Student: How can a small helical binder grip a site where oily side chains lie among arginines and lysines? The target is a DUF2203 domain-containing protein from Calditrichota.

Target sequence: MNYRHDKHFTIAEAIQSLYNHHSIIEKMQVLSQQLLSSGYDIRQHRSVPAKQTLPKEFTQLLDVIRKLESAGILVKDIEQGIVDFPHLRENGDEVYLCFKLGEELIQYWHSLDGGFISRQLLDQI

Starting binder: MDEILRLFVKIMFNFPLDATDEEMDEEFKEEGSEIDSLKEAVEYLVDNFDFNSVEELVEYLKQ

Structure prediction before any mutation:
């Protein structure tokens, strides 16, 4: 069986990993907001802004995203703080456990192709 | 290519963070802009931010 991801979390592992990385996810959102308030909107353009100095906050943002990805956590939306945890269902299907800043626990999942809007409560996983 | 360059291009050109190199190359070609590939996007960013080389950009991004 060829899976898209090398690392898969059990639900318990994802909850523990979320606890360990929650402040990093918050920092990611804060850095995005700081860049926006200084006039640097990283998520609104297909084209690069006209020549300007690359802010130090941008390298910090890349660092926190890399930390999350090195832990196996997939960043899906920087500004809203949406992350996914690859998971194997009992039937062998590869899916994403999904969390958004402001939620208390990992309560949702969706298919690899379904995205955030298609999330279902864990009781149907 | 260094993974930080891929991440940088994805953010600067608003690609999904899980986009493959092939997906990015295809999108660049379909847009019809002056940038036709991931490699050209990196070269553009090096010039746009006044770095002297791809290596200098990588060093900056990793600090």
């Amino acid at each position: 069986m060829n899976y898209r991801h090398d690392k898969h979390f059990t639900i318990a592992e994802a909850i523990q990993s979320l606890y360990n990385h929650h402040s990093i996810i918050e920092k990611m959102q804060v850095l995005s907001q700081q860049l926006l308030s200084s006039g640097y909107d990283i998520r609104q353009h297909r084209s690069v802004p006209a020549k300007q100095t690359l802010p130090k906050e941008f390298t910090q943002l890349l660092d926190v995203i890399r930390k999350l990805e090195s832990a196996g956590i997939l960043v899906k939306d920087i500004e809203q703080g949406i992350v996914d945890f690859p998971h194997l269902r009992e039937n062998g299907d590869e899916v994403y456990l999904c969390f958004k800043l402001g939620e208390e626990l990992i309560q949702y999942w969706h298919s690899l192709d379904g995205g955030f809007i298609s999330r279902q409560l864990l009781d149907q996983i | 290519m260094d993974e930080i360059l891929r991440l940088f291009v994805k953010i600067m050109f608003n690609f999904p963070l899980d986009a493959t190199d092939e997906e990015m190359d295809e999108e660049f070609k379909e847009e019809g802009s002056e940038i036709d590939s991931l490699k050209e996007a990196v070269e553009y960013l090096v010039d746009n931010f006044d770095f002297n080389s791809v290596e200098e950009l990588v060093e900056y991004l990793k600090q």

Tutor: It must cover the hydrophobic surface while leaving charged groups with partners or water. Initially, binder helix 1 lies against target F58, L62 and I65, and helix 3 meets the loop around target V48. All structures and binding outcomes here are computer predictions, not measurements.

Student: What do the binder mutations I4D, L17Y and F49Y do?

Tutor: They rank worse than the start. These positions originally touch target R66, V75 and the loop around Q52, respectively. The mutant has no reliable modelled placement, so contacts cannot explain the loss.

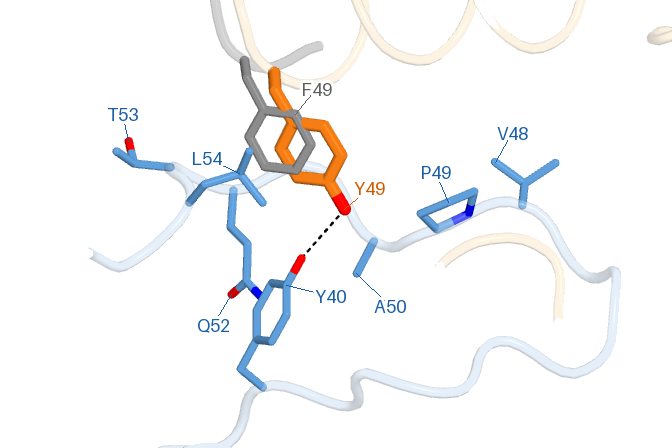
F49Y near target Y40, Q52 and L54, with the old side chain gray, the new one orange and target residues blue. Here and below, any dashes link polar atoms that lie close in one sampled model; some don't hold up in repeat predictions, and the text doesn't count them.

Student: And F8Y, L17F and Y44R?

Tutor: A predicted loss. Binder Y8 and R44 keep their predecessors' partners, and F17 reaches beyond target V75 to I65 and I78. Binder I11 loses target I78, however, so the larger ring may merely compete for it.

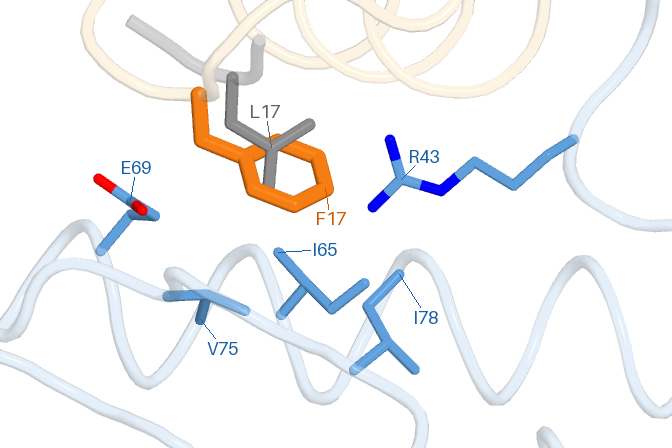
L17F near target I65, V75 and I78.

Student: What about L7F with F49V?

Tutor: The pair is predicted to be severely damaging. Binder L7 normally rests against target L62 and I65, and binder F49 against target V48, Q52 and L54. No dependable structure emerges to show which change matters.

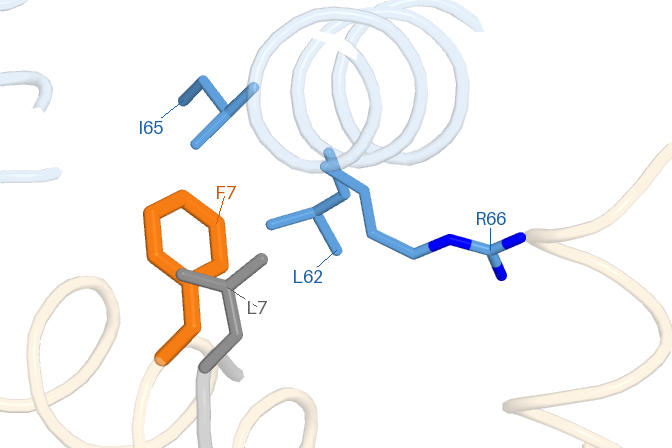
L7F near target L62, I65 and R66.

Student: How do I11M, D18G and Y44E fare?

Tutor: They are predicted to be tolerated, and the start remains the current lead. Binder M11 trades target I42 for L61, L62 and I65, without net benefit. Binder D18 had little contact to lose, and E44 still touches target V48.

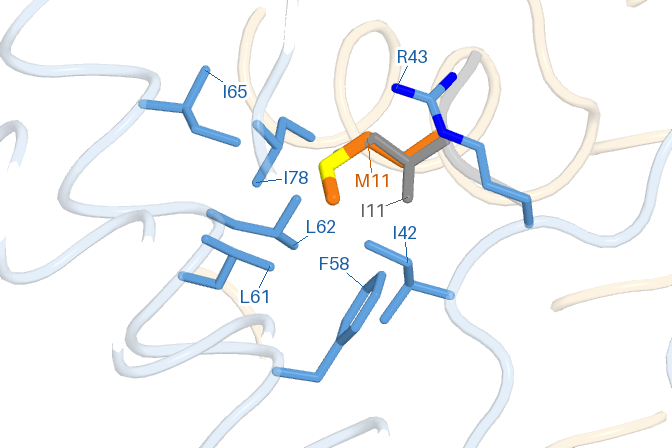
I11M among target I42, F58, L62 and I65.

Student: And I4D, L7Y and M12S?

Tutor: They rank about level, so are not kept. Binder D4 forms a salt bridge with target R66, and Y7 hydrogen-bonds to target E69. The binder shifts, and S12 swaps target Y40, V48 and F58 for I42. Polar gains may offset lost hydrophobic contact.

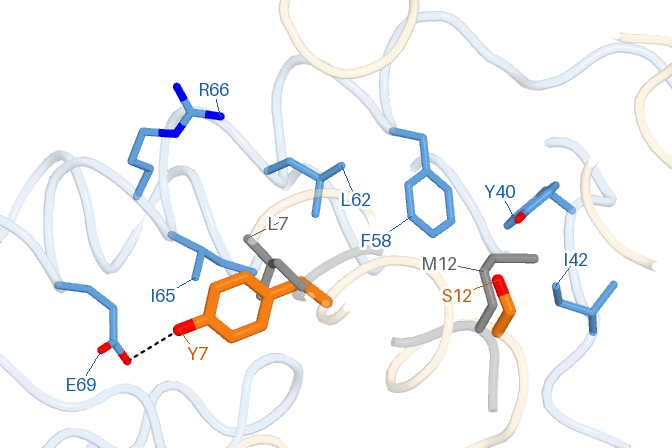
M12S and L7Y near target I42, F58, I65 and E69.

Student: What happens with F8M, L38I and F49Y?

Tutor: A large predicted gain, making this the current lead. Binder Y49 hydrogen-bonds to target Y40, which phenylalanine cannot do, and lies along Q52, T53 and L54. Binder M8 retains target L54 and F58, while position 38 stays off the interface. The hydroxyl plausibly helps, but F49Y also appeared in round one's loss and is never tested alone.

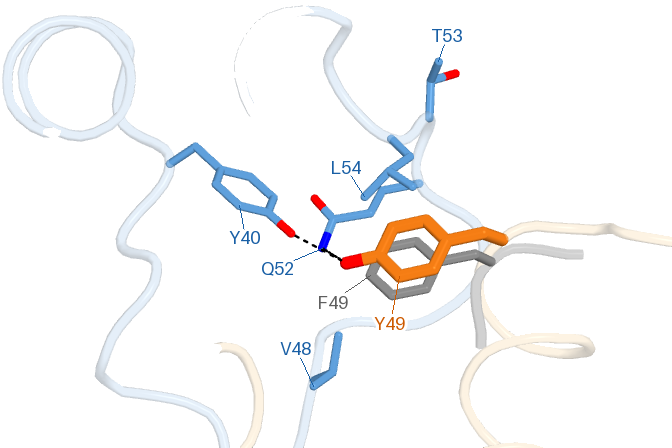
F49Y near target Y40, Q52, T53 and L54.

Student: What follows from M8F, L17N and K62R?

Tutor: A much poorer predicted binder. Its N17 bonds to the backbone of target I73 and V75, and R62 lacks a lasting partner. Binder F8 keeps target L54 and F58, but the binder shifts, losing contacts with target I42 and R66. New hydrogen bonds need not mean a better fit.

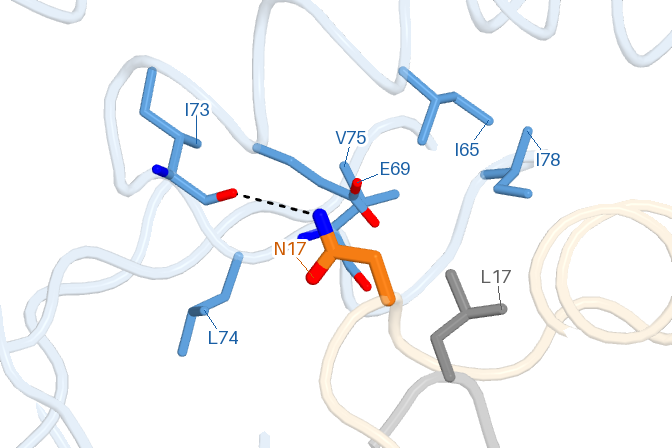
L17N near target I73, L74 and V75.

Student: And I11V with N48K?

Tutor: This ranks better and becomes the current lead. Binder V11 exchanges target I42 for L62, keeps F58 and I78, and makes a backbone hydrogen bond to R43. Binder K48 trades bonds along target P49 to K51 for contact with Q44, and still bonds to Q52. Either mutation could be responsible.

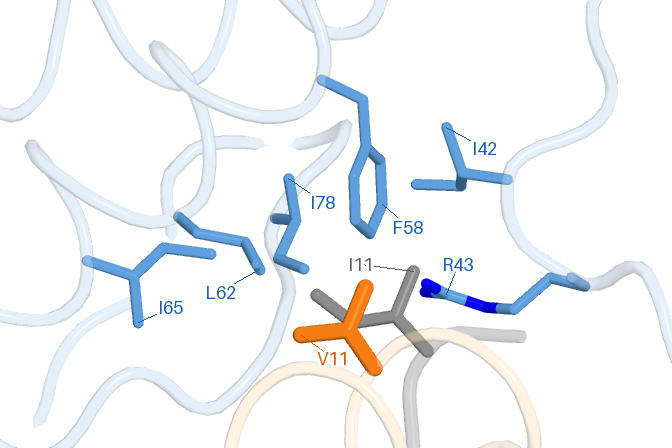
I11V among target R43, F58, L62 and I78.

Student: What about F28W, Y49E and L61E?

Tutor: They are computed to be strongly unfavorable. Binder positions 28 and 61 had only marginal target contact, but E49 loses tyrosine's hydrogen bonds to target Y40 and Q44 and touches only L54. Losing the ring probably matters, though the binder's own fold could also suffer.

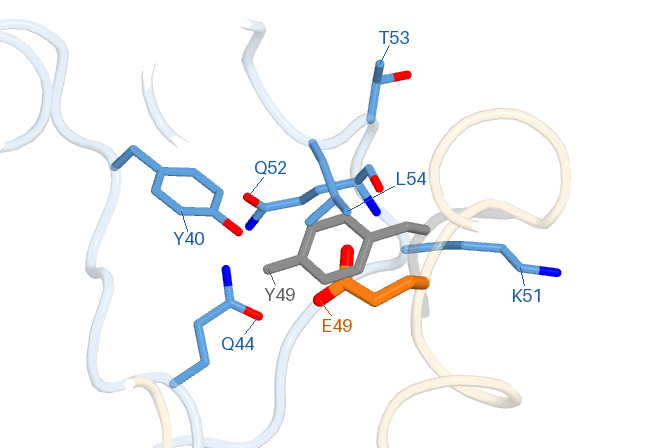
Y49E near target Y40, Q44 and L54.

Student: And I4G, E31R and Y49L?

Tutor: These rank far worse. Binder L49 also retains only target L54, suggesting that hydrophobicity is insufficient there. Meanwhile, G4 mostly releases target L62 and R66, and E31R removes the salt bridge to target R46.

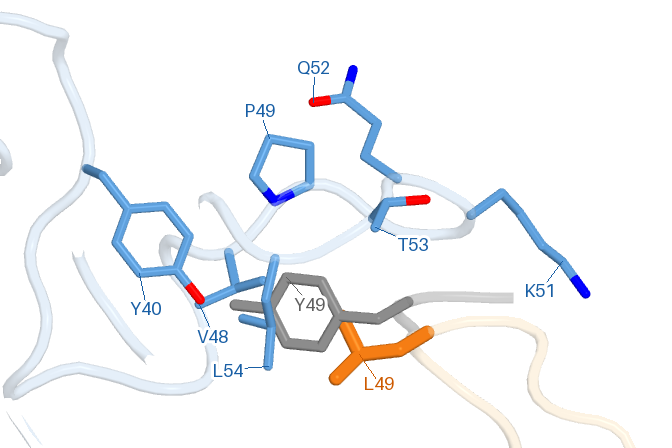
Y49L near target Y40, Q52 and L54.

Student: How do Y49R, Y60N and Q63N compare?

Tutor: A large predicted loss. Binder R49 still hydrogen-bonds to target Y40, but N60 loses tyrosine's bond to the target L54 backbone and most of its contact with K56 and T59. Position 63 stays peripheral. Either lost tyrosine may contribute.

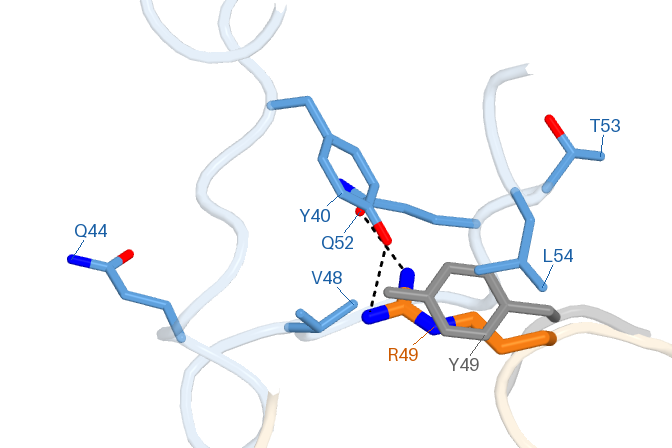
Y49R near target Y40, Q52 and L54.

Student: What of M12F, D18F and Y44N?

Tutor: They are predicted to be very damaging. Binder F12 adds target Y40 and Q44 to F58, but F18 forfeits a salt bridge to target R4, and binder V11 loses its bond to target R43. Position 44 had only faint contact. The broken polar links may outweigh the added coverage.

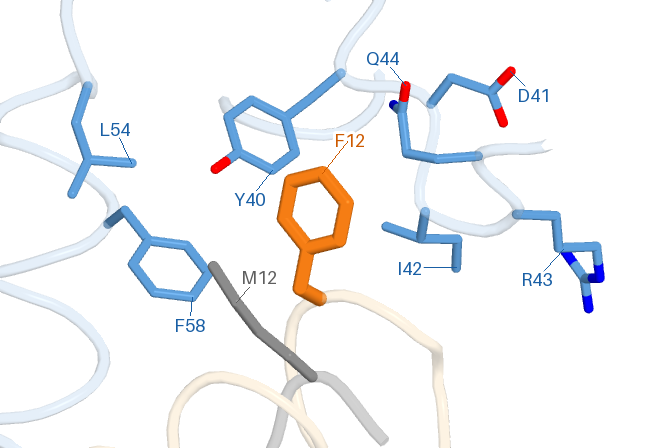
M12F near target Y40, Q44 and F58.

Student: And M12L, F28L and D50N?

Tutor: They are predicted to be advantageous and join the current lead. Binder L12 keeps target F58, adds I42 and H45, and makes a backbone hydrogen bond to H45. Binder L28 is off the interface, and N50 gives up a salt bridge with target K51. Leucine's fit is a plausible, though unisolated, cause.

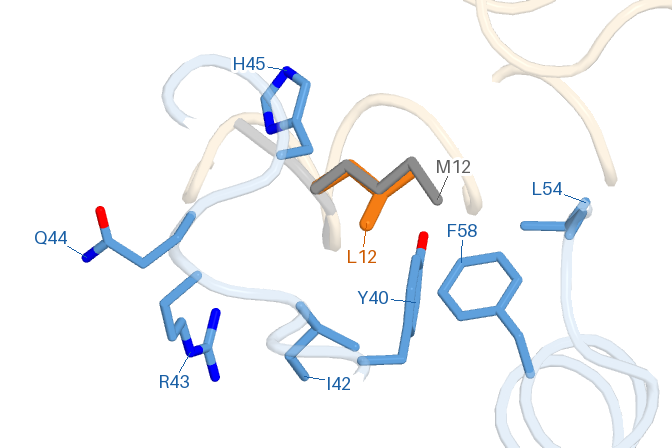
M12L near target I42, H45 and F58.

Student: What do I4L, M8F and L12R give?

Tutor: A far poorer predicted binder. Its L4 adds target R66, F8 keeps methionine's partners, and R12 bonds to the backbone of target D41, I42 and Q44. The contacts offer no clear explanation, although burying arginine's charge near target F58 could be costly.

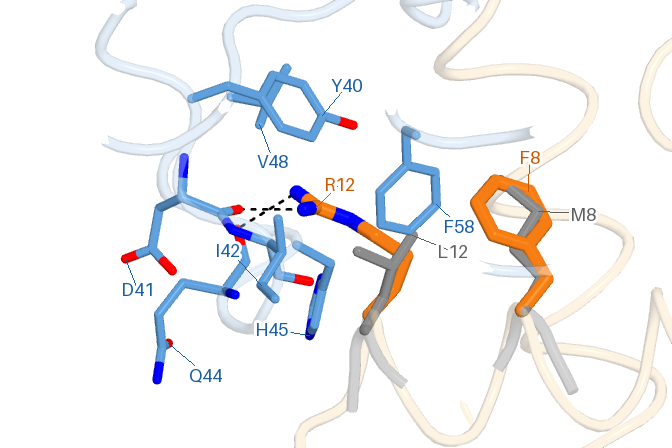
L12R and M8F near target D41, I42, Q44 and F58.

Student: And L12R, N14G and K48R?

Tutor: They rank worse. Binder R12 leaves the hydrophobic patch for the target S47 backbone, and G14 loses a hydrogen bond to target R43. Binder R48 drops lysine's bonds to the backbone of target H45, V48 and A50 and approaches K51, which may repel it.

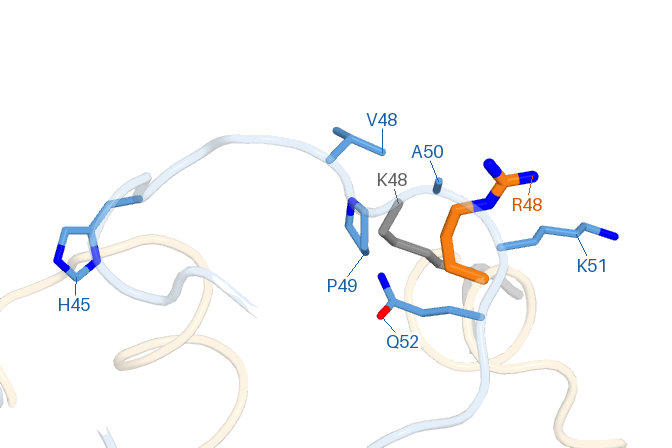
K48R near target H45, V48, A50 and K51.

Student: How about L12R, K48L and V54I?

Tutor: The combination is computed to be highly unfavorable. Binder R12 bonds to target Y40 and D41, but L48 has no amino group to serve the target loop and keeps only a main-chain link to Q52. Salt bridges to target R4 and R46 also vanish. Binder position 54 stays out of contact.

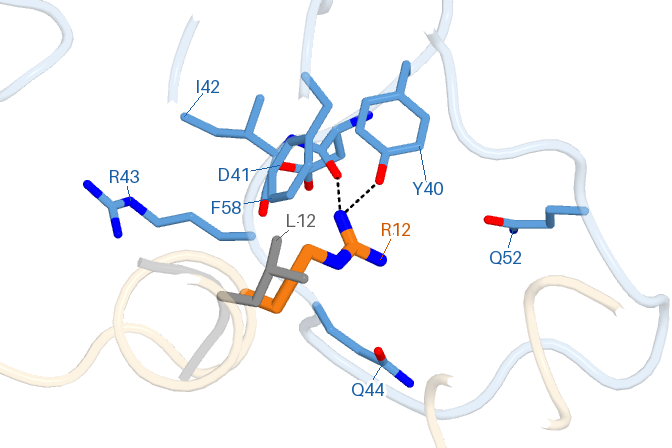
L12R near target Y40, D41, Q44 and F58.

Student: And L7A, L12A and Y60N?

Tutor: A predicted loss. Binder A7 scarcely reaches target L62 and I65, A12 gives up target I42 and F58, and N60 again loses the bond to target L54. The smaller side chains probably leave too much surface uncovered.

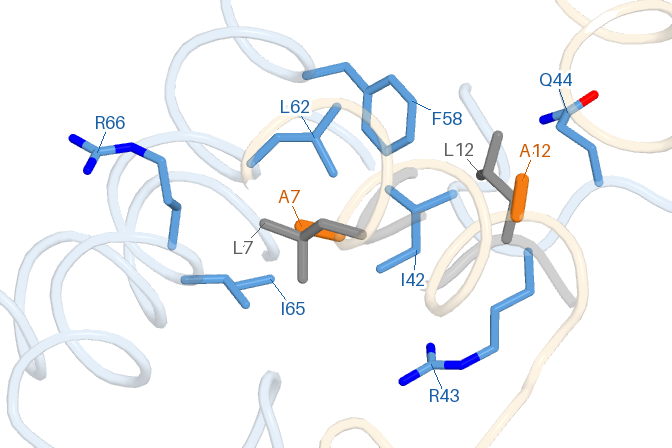
L12A and L7A near target I42, F58, L62 and I65.

Student: Which design is best overall?

Tutor: The round thirteen design, a far better predicted binder than the start. It carries F8M, I11V, M12L, F28L, L38I, N48K, F49Y and D50N.

Final binder: MDEILRLMVKVLFNFPLDATDEEMDEELKEEGSEIDSIKEAVEYLVDKYNFNSVEELVEYLKQ

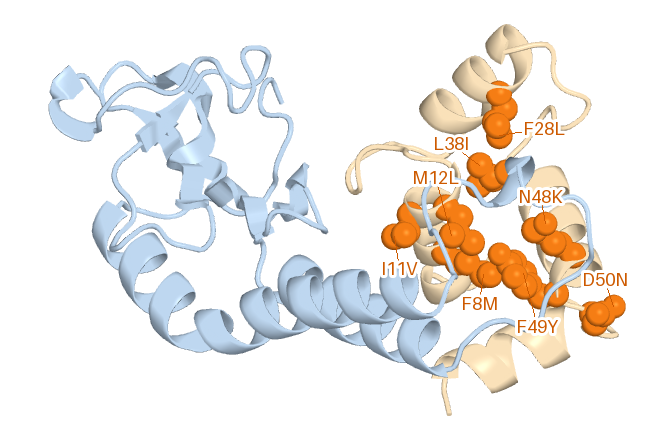
The final complex, with the target pale blue, the binder pale orange and side chains changed from the start as orange spheres.

Student: So what does this target want?

Tutor: The predictions favor medium-sized, nonaromatic hydrophobic side chains at binder L7, M8, V11 and L12, covering target I42, F58, L62, I65 and I78. They favor tyrosines at binder 49 and 60, whose rings flank target L54 while their hydroxyls can bond to Y40 and the L54 backbone. Binder K48 supplies hydrogen bonds to the target loop, and acidic binder D18, E23 and E31 pair with target R4 and R46.

They disfavor arginine at binder 12, a return to phenylalanine at 8, aromatics at 17, and replacing Y49, Y60 or K48. Because mutations always come in groups, these are trends rather than isolated effects.